# Editing a nanobody against methane monooxygenase regulatory protein B

The target is methane monooxygenase regulatory protein B from Methylosinus trichosporium: SSAHNAYNAGIMQKTGKAFADEFFAEENQVVHESNAVVLVLMKSDEIDAIIEDIVLKGGKAKNPSIVVEDKAGFWWIKADGAIEIDAAEAGELLGKPFSVYDLLINVSSTVGRAYTLGTKFTITSELMGLDRALTDI

The starting nanobody, numbered sequentially rather than by an antibody scheme: EVQLVESGGGVVQPGRSLRLSCAASGFTFSDYGMSWVRQAPGKGLEWIGDINTGGTTDYNPSLKSLVTISRDDSTNTLYLQMNSLRAEDTAIYYCAKDLGPNIPIMDLWGKGTLVTVSS

Backbone model:
């Protein structure tokens, strides 16, 4: 779709691996030692609702380490292990169709390995390999 | 429709090498980074590595001496070369399409190919 193509063209500059690695090294030294992940989302009415009802309620129930910080026009979601956001749940919350790509267009940056599977977006320290090297080797 | 099909799996003896292929269709392969991930029996997903559109690779440090990822944009094919295979390398191996040229967010996955390392 047009939204998918625009997303691919635009997000390269915001969430590239080199940006994420540099961000992780400079600002989150404790994060490296604790296997933490970071997801930064641009604020909007839709994202604000997702933060309040999905991340801070359902997400924090699954992963109590989740902390959300309000930094100007952005939400910074930090957690140990993983952050998971289900776009189907977001659609039910918002009362309209909502795909993982509708979420991803608002992703400003990430620390951790990110993927989608079905309707779920996940960012996790387990897929970085670095976390496994620090804990398993 | 976007499609990724892994192949090349099978039973292989320890110490041997194996090359897996991932055939891509339904998108402009040369515009996207690609990734390999595996899942051993009873375990979670383990990232193997990725390759961007410029051919730059990044690997799981615990596997980097054993694997090589390459791509052939003329045939829309991603490859995983694995050497010195061990029993713990038994897993389902998945390829995945990254979200953009240098954006390592895996958004589409193949069905996987099983590699069994057994004597």
């Amino acid at each position: 779709s047009s939204a998918h193509n625009a997303y691919n063209a635009g997000i390269m500059q915001k969430t590239g691996k080199a940006f994420a690695d540099e961000f992780f090294a400079e600002e989150n030294q404790v994060v490296h030692e604790s296997n933490a992940v970071v997801l930064v989302l641009m604020k909007s009415d839709e994202i604000d609702a997702i933060i309040e009802d999905i991340v801070l309620k359902g997400g924090k129930a699954k992963n109590p380490s989740i902390v959300v910080e309000d930094k100007a026009g952005f939400w910074w979601i930090k957690a140990d292990g993983a952050i998971e956001i289900d776009a189907a749940e977001a659609g039910e919350l918002l009362g309209k169709p909502f795909s993982v790509y509708d979420l991803l267009i608002n992703v400003s940056s990430t620390v951790g390995r990110a993927y989608t599977l079905g309707t779920k977006f996940t960012i996790t320290s387990e897929l970085m390999g670095l976390d496994r090297a620090l804990t398993d080797i | 429709e976007v499609q990724l099909v892994e192949s090349g799996g099978g039973v292989v003896q320890p110490g041997r090498s194996l090359r897996l292929s991932c055939a891509a269709s339904g998108f402009t392969f040369s515009d996207y980074g690609m990734s390999w991930v595996r899942q051993a029996p009873g375990k979670g997903l383990e990232w193997i590595g990725d390759i961007n559109t410029g051919g730059t690779t990044d690997y799981n440090p615990s596997l980097k001496s054993l694997v090589t990822i390459s791509r052939d944009d003329s045939t829309n094919t991603l490859y995983l070369q694995m050497n010195s295979l061990r029993a713990e390398d038994t897993a389902i191996y998945y390829c995945a399409k990254d979200l953009g040229p240098n954006i390592p967010i895996m958004d589409l996955w193949g069905k996987g190919t099983l590699v069994t390392v057994s004597s």

Every structure and outcome here comes from computational prediction, not from a laboratory measurement.

## 1. M to F at position 106

The first mutant changes M to F at position 106, in CDR3, and is predicted to impair binding. The binder's M106 rests against target R113 and Y115, while its backbone hydrogen-bonds to those of A114 and T116. With phenylalanine, the nanobody cannot be placed reliably, perhaps because a rigid ring fits poorly beside the paired backbones. The starting design remains the parent, the best design so far and the base for further edits.

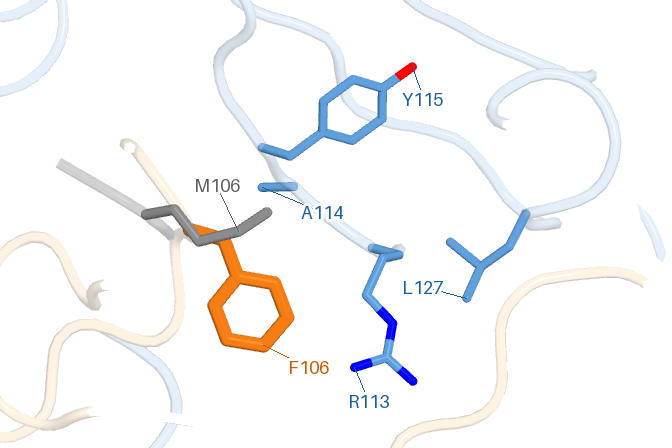
M to F at position 106, with the old side chain gray, the new one orange, and target R113, A114, Y115 and L127 blue. Throughout, dashed lines are the polar contacts of just the one model drawn; the discussion ignores those that don't recur across predictions.

## 2. Edits at positions 33, 58, 102 and 106

This mutant combines G to M at position 33, D to Y at position 58, N to M at position 102 and M to I at position 106. It is expected to be a far stronger binder.

In CDR3, I106 keeps the backbone pairing and the contact with target Y115, while M102 reaches target M12, where asparagine had no steady partner. Neither M33 in CDR1 nor Y58 in CDR2 makes a lasting contact. The nanobody shifts, and target R113 gains a hydrogen bond from binder S35 and a salt bridge from binder D98. That may explain the gain, though no single edit can take the credit. All four pass into the new parent.

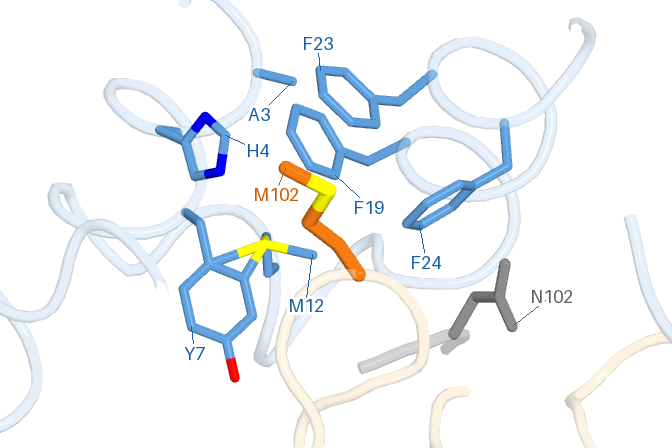
N to M at position 102, with the old binder overlaid on the new pose, near target Y7, M12, F19 and F23.

## 3. G to D at position 54

Changing G to D at position 54, in CDR2, leaves predicted binding about the same. Neither residue engages the target steadily. As the pose moves, binder L45 picks up target L130 and L134, while binder S35 loses its bond to target R113, possibly an even trade. The parent keeps G54.

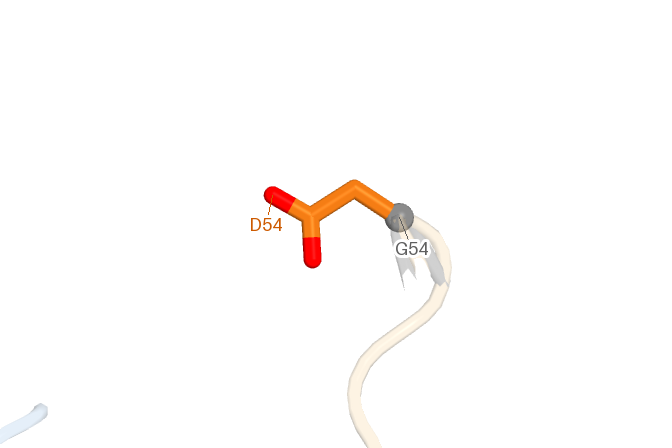
G to D at position 54, overlaid on the new pose, with no target residue close enough to draw.

## 4. P to F at position 104

P to F at position 104, in CDR3, is predicted to impair binding severely. The proline lies against target R113, whereas phenylalanine meets target T15 and forms a backbone bond with A114. The rearranged binder loses the hydrogen bonds from its S35 and D107 to target R113 and Y101, respectively. Proline restricts the backbone, so it may hold the loop in a shape that suits this surface. It stays.

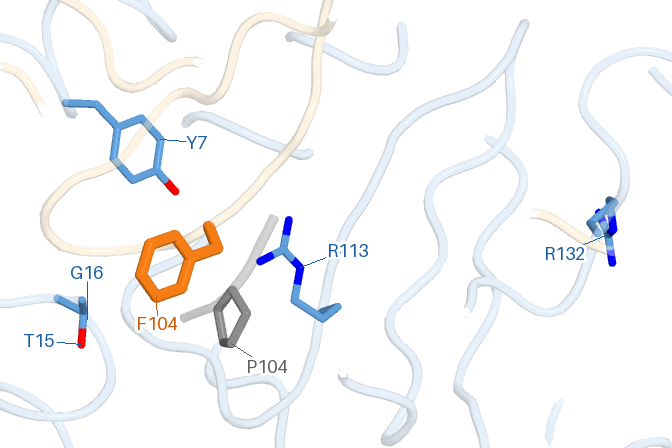
P to F at position 104, with target Y7, T15, G16, R113 and R132.

## 5. Edits at positions 54, 58, 100 and 102

Here CDR2 takes G to Y at position 54 and Y to D at position 58, while CDR3 takes G to F at position 100 and M to N at position 102. A much weaker binder is expected.

In the parent, G54 and Y58 have no steady partners, G100 grazes target Y7, and M102 leans on target M12. The mutant has no dependable pose, so contacts cannot identify the cause. Replacing two flexible glycines with aromatic residues might strain the loops. None of the edits is kept.

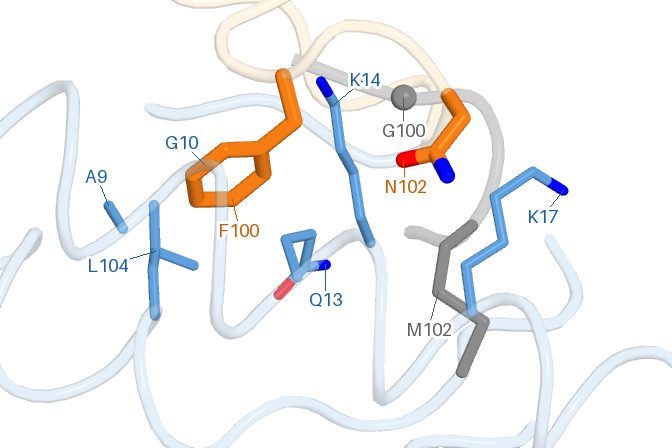
M to N at position 102 and G to F at position 100, overlaid on the new pose, near target Q13, K14, K17 and L104.

## 6. P to W at position 101

With P to W at position 101, in CDR3, predicted binding is essentially unchanged. Proline only brushes target G16, but tryptophan spreads across target Y7, M12, L104 and I105. Meanwhile the pose shifts, breaking the salt bridge between binder D98 and target R113. The added hydrophobic contact may merely offset such losses, and the parent stands.

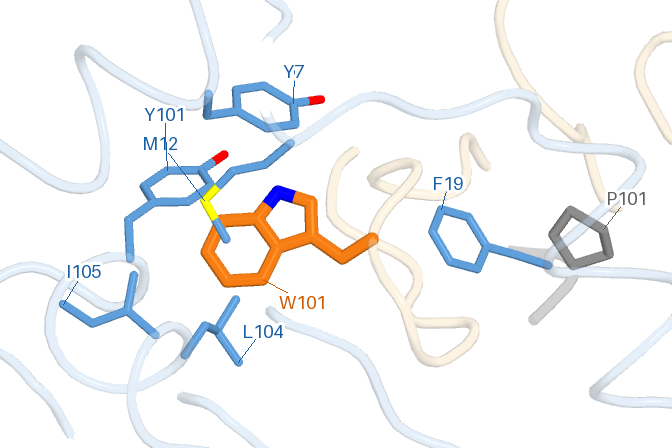
P to W at position 101, overlaid on the new pose, among target Y7, M12, L104 and I105.

## 7. Edits at positions 53, 56, 98 and 103

The edits are T to E at position 53 and T to M at position 56 in CDR2, plus D to Y at position 98 and I to L at position 103 in CDR3. Together they are predicted to impair binding.

Position 53 still has no steady partner, while M56 gains target Q13 and K14. L103 contacts target V107 and S109, where isoleucine met S108 and Y7. Y98 offers target R113 a hydrogen bond in place of a salt bridge, and binder S35 lets go of that arginine. Poorer pairing with R113 is a plausible cause, but the edits are not tested separately. All are dropped.

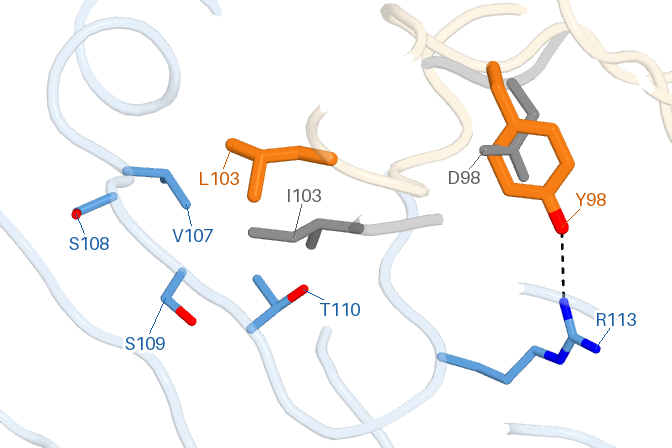
I to L at position 103 and D to Y at position 98, overlaid on the new pose, with target V107, S108, S109 and R113.

## 8. M to G at position 102

M to G at position 102 makes little difference to predicted binding. Methionine's contact with target M12 gives way to a glancing touch on Q13, and the repositioned binder gains contacts with target H4 and L127. A large hydrophobic side chain seems dispensable here, but the edit is not adopted.

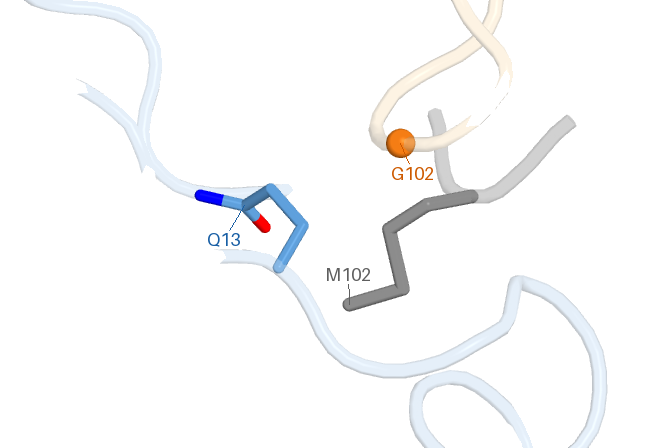
M to G at position 102, overlaid on the new pose, beside target Q13.

## 9. N to I at position 52

The mutant with N to I at position 52, in CDR2, is expected to be a slightly stronger binder. Asparagine has no stable contact, whereas isoleucine settles against target G16. Binder Y94 and W109 also reach target L134, although binder W47 leaves target G129. A little extra nonpolar packing may account for the small gain. This mutant becomes the parent.

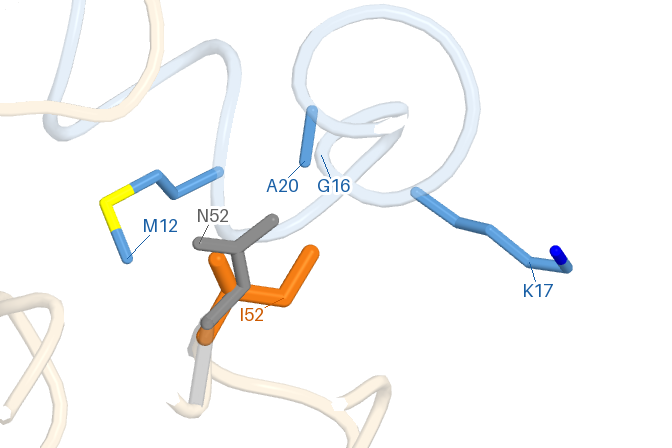
N to I at position 52, overlaid on the new pose, with target M12, G16, K17 and A20.

## 10. Y to D at position 58

Reverting Y to D at position 58 is predicted to leave binding roughly level. In the current parent, Y58 hydrogen-bonds to target K17 and D21 and lies against A20 and F24. Aspartate instead forms a salt bridge with target K14, and the shifted binder gains contacts at the target's N-terminus while losing both salt bridges to R113. The contacts do not readily explain why so much change matters so little. Y58 is retained.

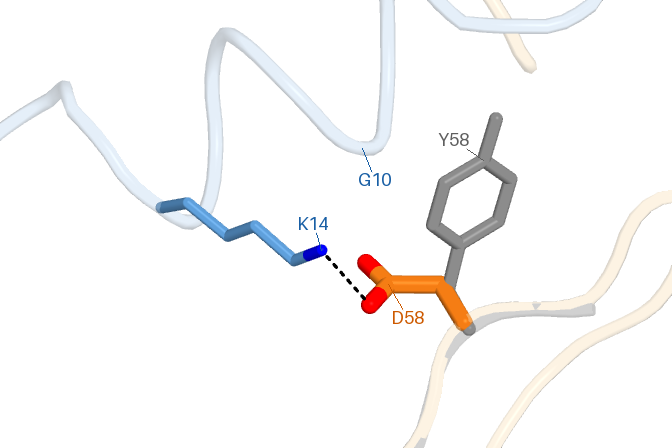
Y to D at position 58, overlaid on the new pose, near target G10 and K14.

## 11. M to N at position 102

On its own, M to N at position 102 is predicted to improve binding. The parent's methionine sits against target F19 and F23, while asparagine only skims M12, and the contacts with target L134 disappear too. These losses do not explain the gain, though a small polar residue may suit the loop's conformation or exposure to water. The new parent carries N102, the starting residue.

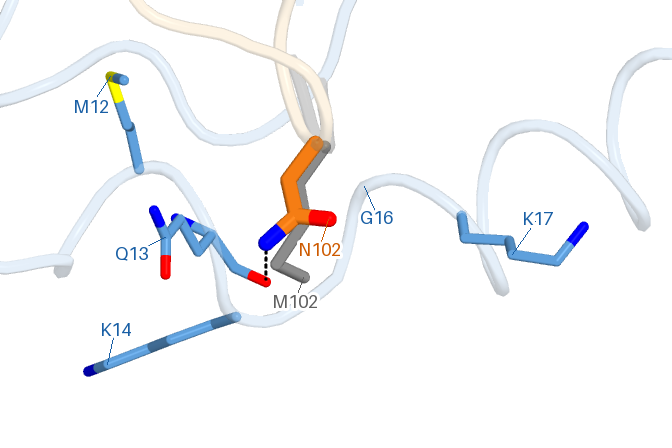
M to N at position 102, overlaid on the new pose, with target M12, Q13, K14 and K17.

## 12. N to G at position 102

A weaker binder is expected from N to G at position 102. Glycine replaces the light touch on target M12 with backbone hydrogen bonds to Q13 and K17, but the pose moves and binder S35 loses target R113. Glycine may leave the loop more flexible than asparagine does, so that the new bonds bring no net benefit. The parent keeps N102.

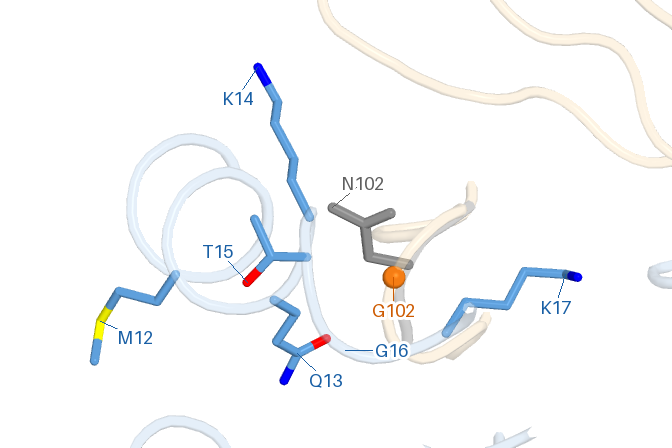
N to G at position 102, alongside target residues M12 through K17.

## 13. Edits at positions 32, 33, 102 and 107

This mutant carries Y to T at position 32 and M to E at position 33 in CDR1, with N to Q at position 102 and D to F at position 107 in CDR3. The combination is predicted to impair binding greatly.

The parent's Y32, M33 and N102 touch the target lightly at most, but its D107 both hydrogen-bonds to and rests against target Y101. Phenylalanine's side chain cannot make that bond, which makes it a suspect. With four edits and no trustworthy pose, however, the cause stays open. The mutant is set aside.

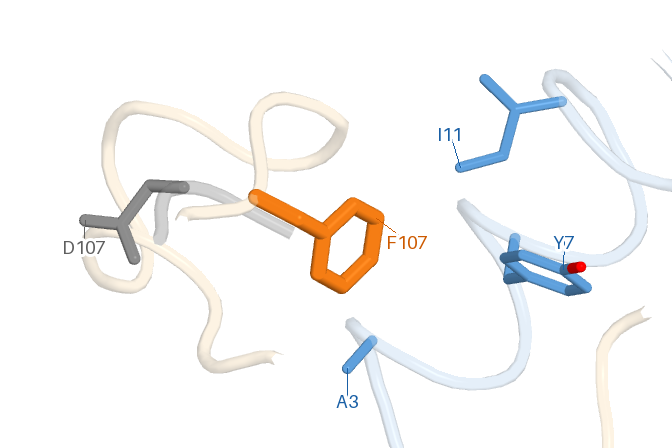
D to F at position 107, overlaid on the new pose, near target A3, Y7 and I11.

## 14. I to L at position 106

I to L at position 106 is expected to give a far weaker binder. Both residues pair with the backbone of target A114 and T116 and contact Y115. Yet the nanobody moves: its S35 and D98 release target R113, and its L45 leaves target L127. Isoleucine branches next to the backbone and favors an extended strand, so it may position CDR3 better than leucine, methionine or phenylalanine. I106 stays.

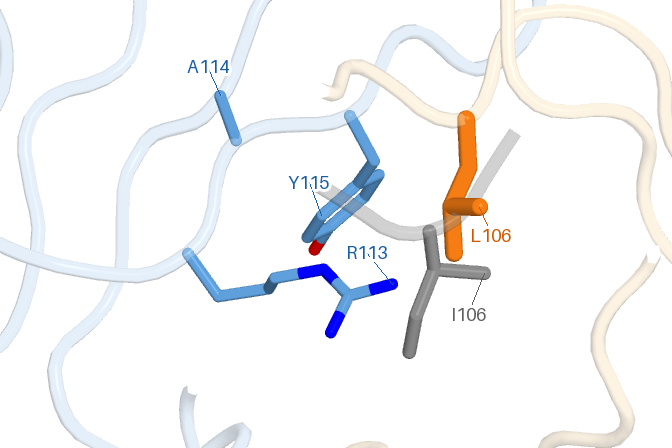
I to L at position 106, with target R113, A114 and Y115.

## What this target wants from a binder

The best design overall is mutant 11: EVQLVESGGGVVQPGRSLRLSCAASGFTFSDYMMSWVRQAPGKGLEWIGDIITGGTTYYNPSLKSLVTISRDDSTNTLYLQMNSLRAEDTAIYYCAKDLGPNIPIIDLWGKGTLVTVSS

It carries G to M at position 33, N to I at position 52, D to Y at position 58 and M to I at position 106. It is predicted to bind far better than the start, with moderate confidence in the modelled interface.

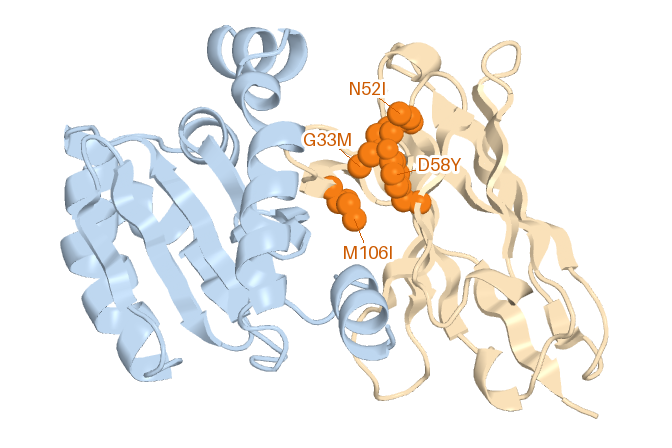
The final complex, with the target pale blue, the binder pale orange and side chains that differ from the start as orange spheres.

The predictions favor a CDR3 that pairs with the target's strand at A114 and T116, with isoleucine at binder position 106. Nearby, they favor nonpolar residues: I103 against target V107 and S108, P104 against target R113, and I105 against target L104, A114 and F121. The binder's framework residues L45, W47 and W109 extend this cover over target Y115, L127 and G129.

The favored polar contacts center on target R113, which takes salt bridges from binder D50 and D98 and a hydrogen bond from S35. Binder D107 supplies a hydrogen bond to target Y101. At the binder's periphery, asparagine is preferred at 102 and, slightly, isoleucine at 52.

The predictions argue against leucine or phenylalanine at 106, phenylalanine at 104 and glycine in place of N102. They also caution against chasing extra contacts with the target's N-terminal region, which often come with a shifted pose and fewer partners for R113.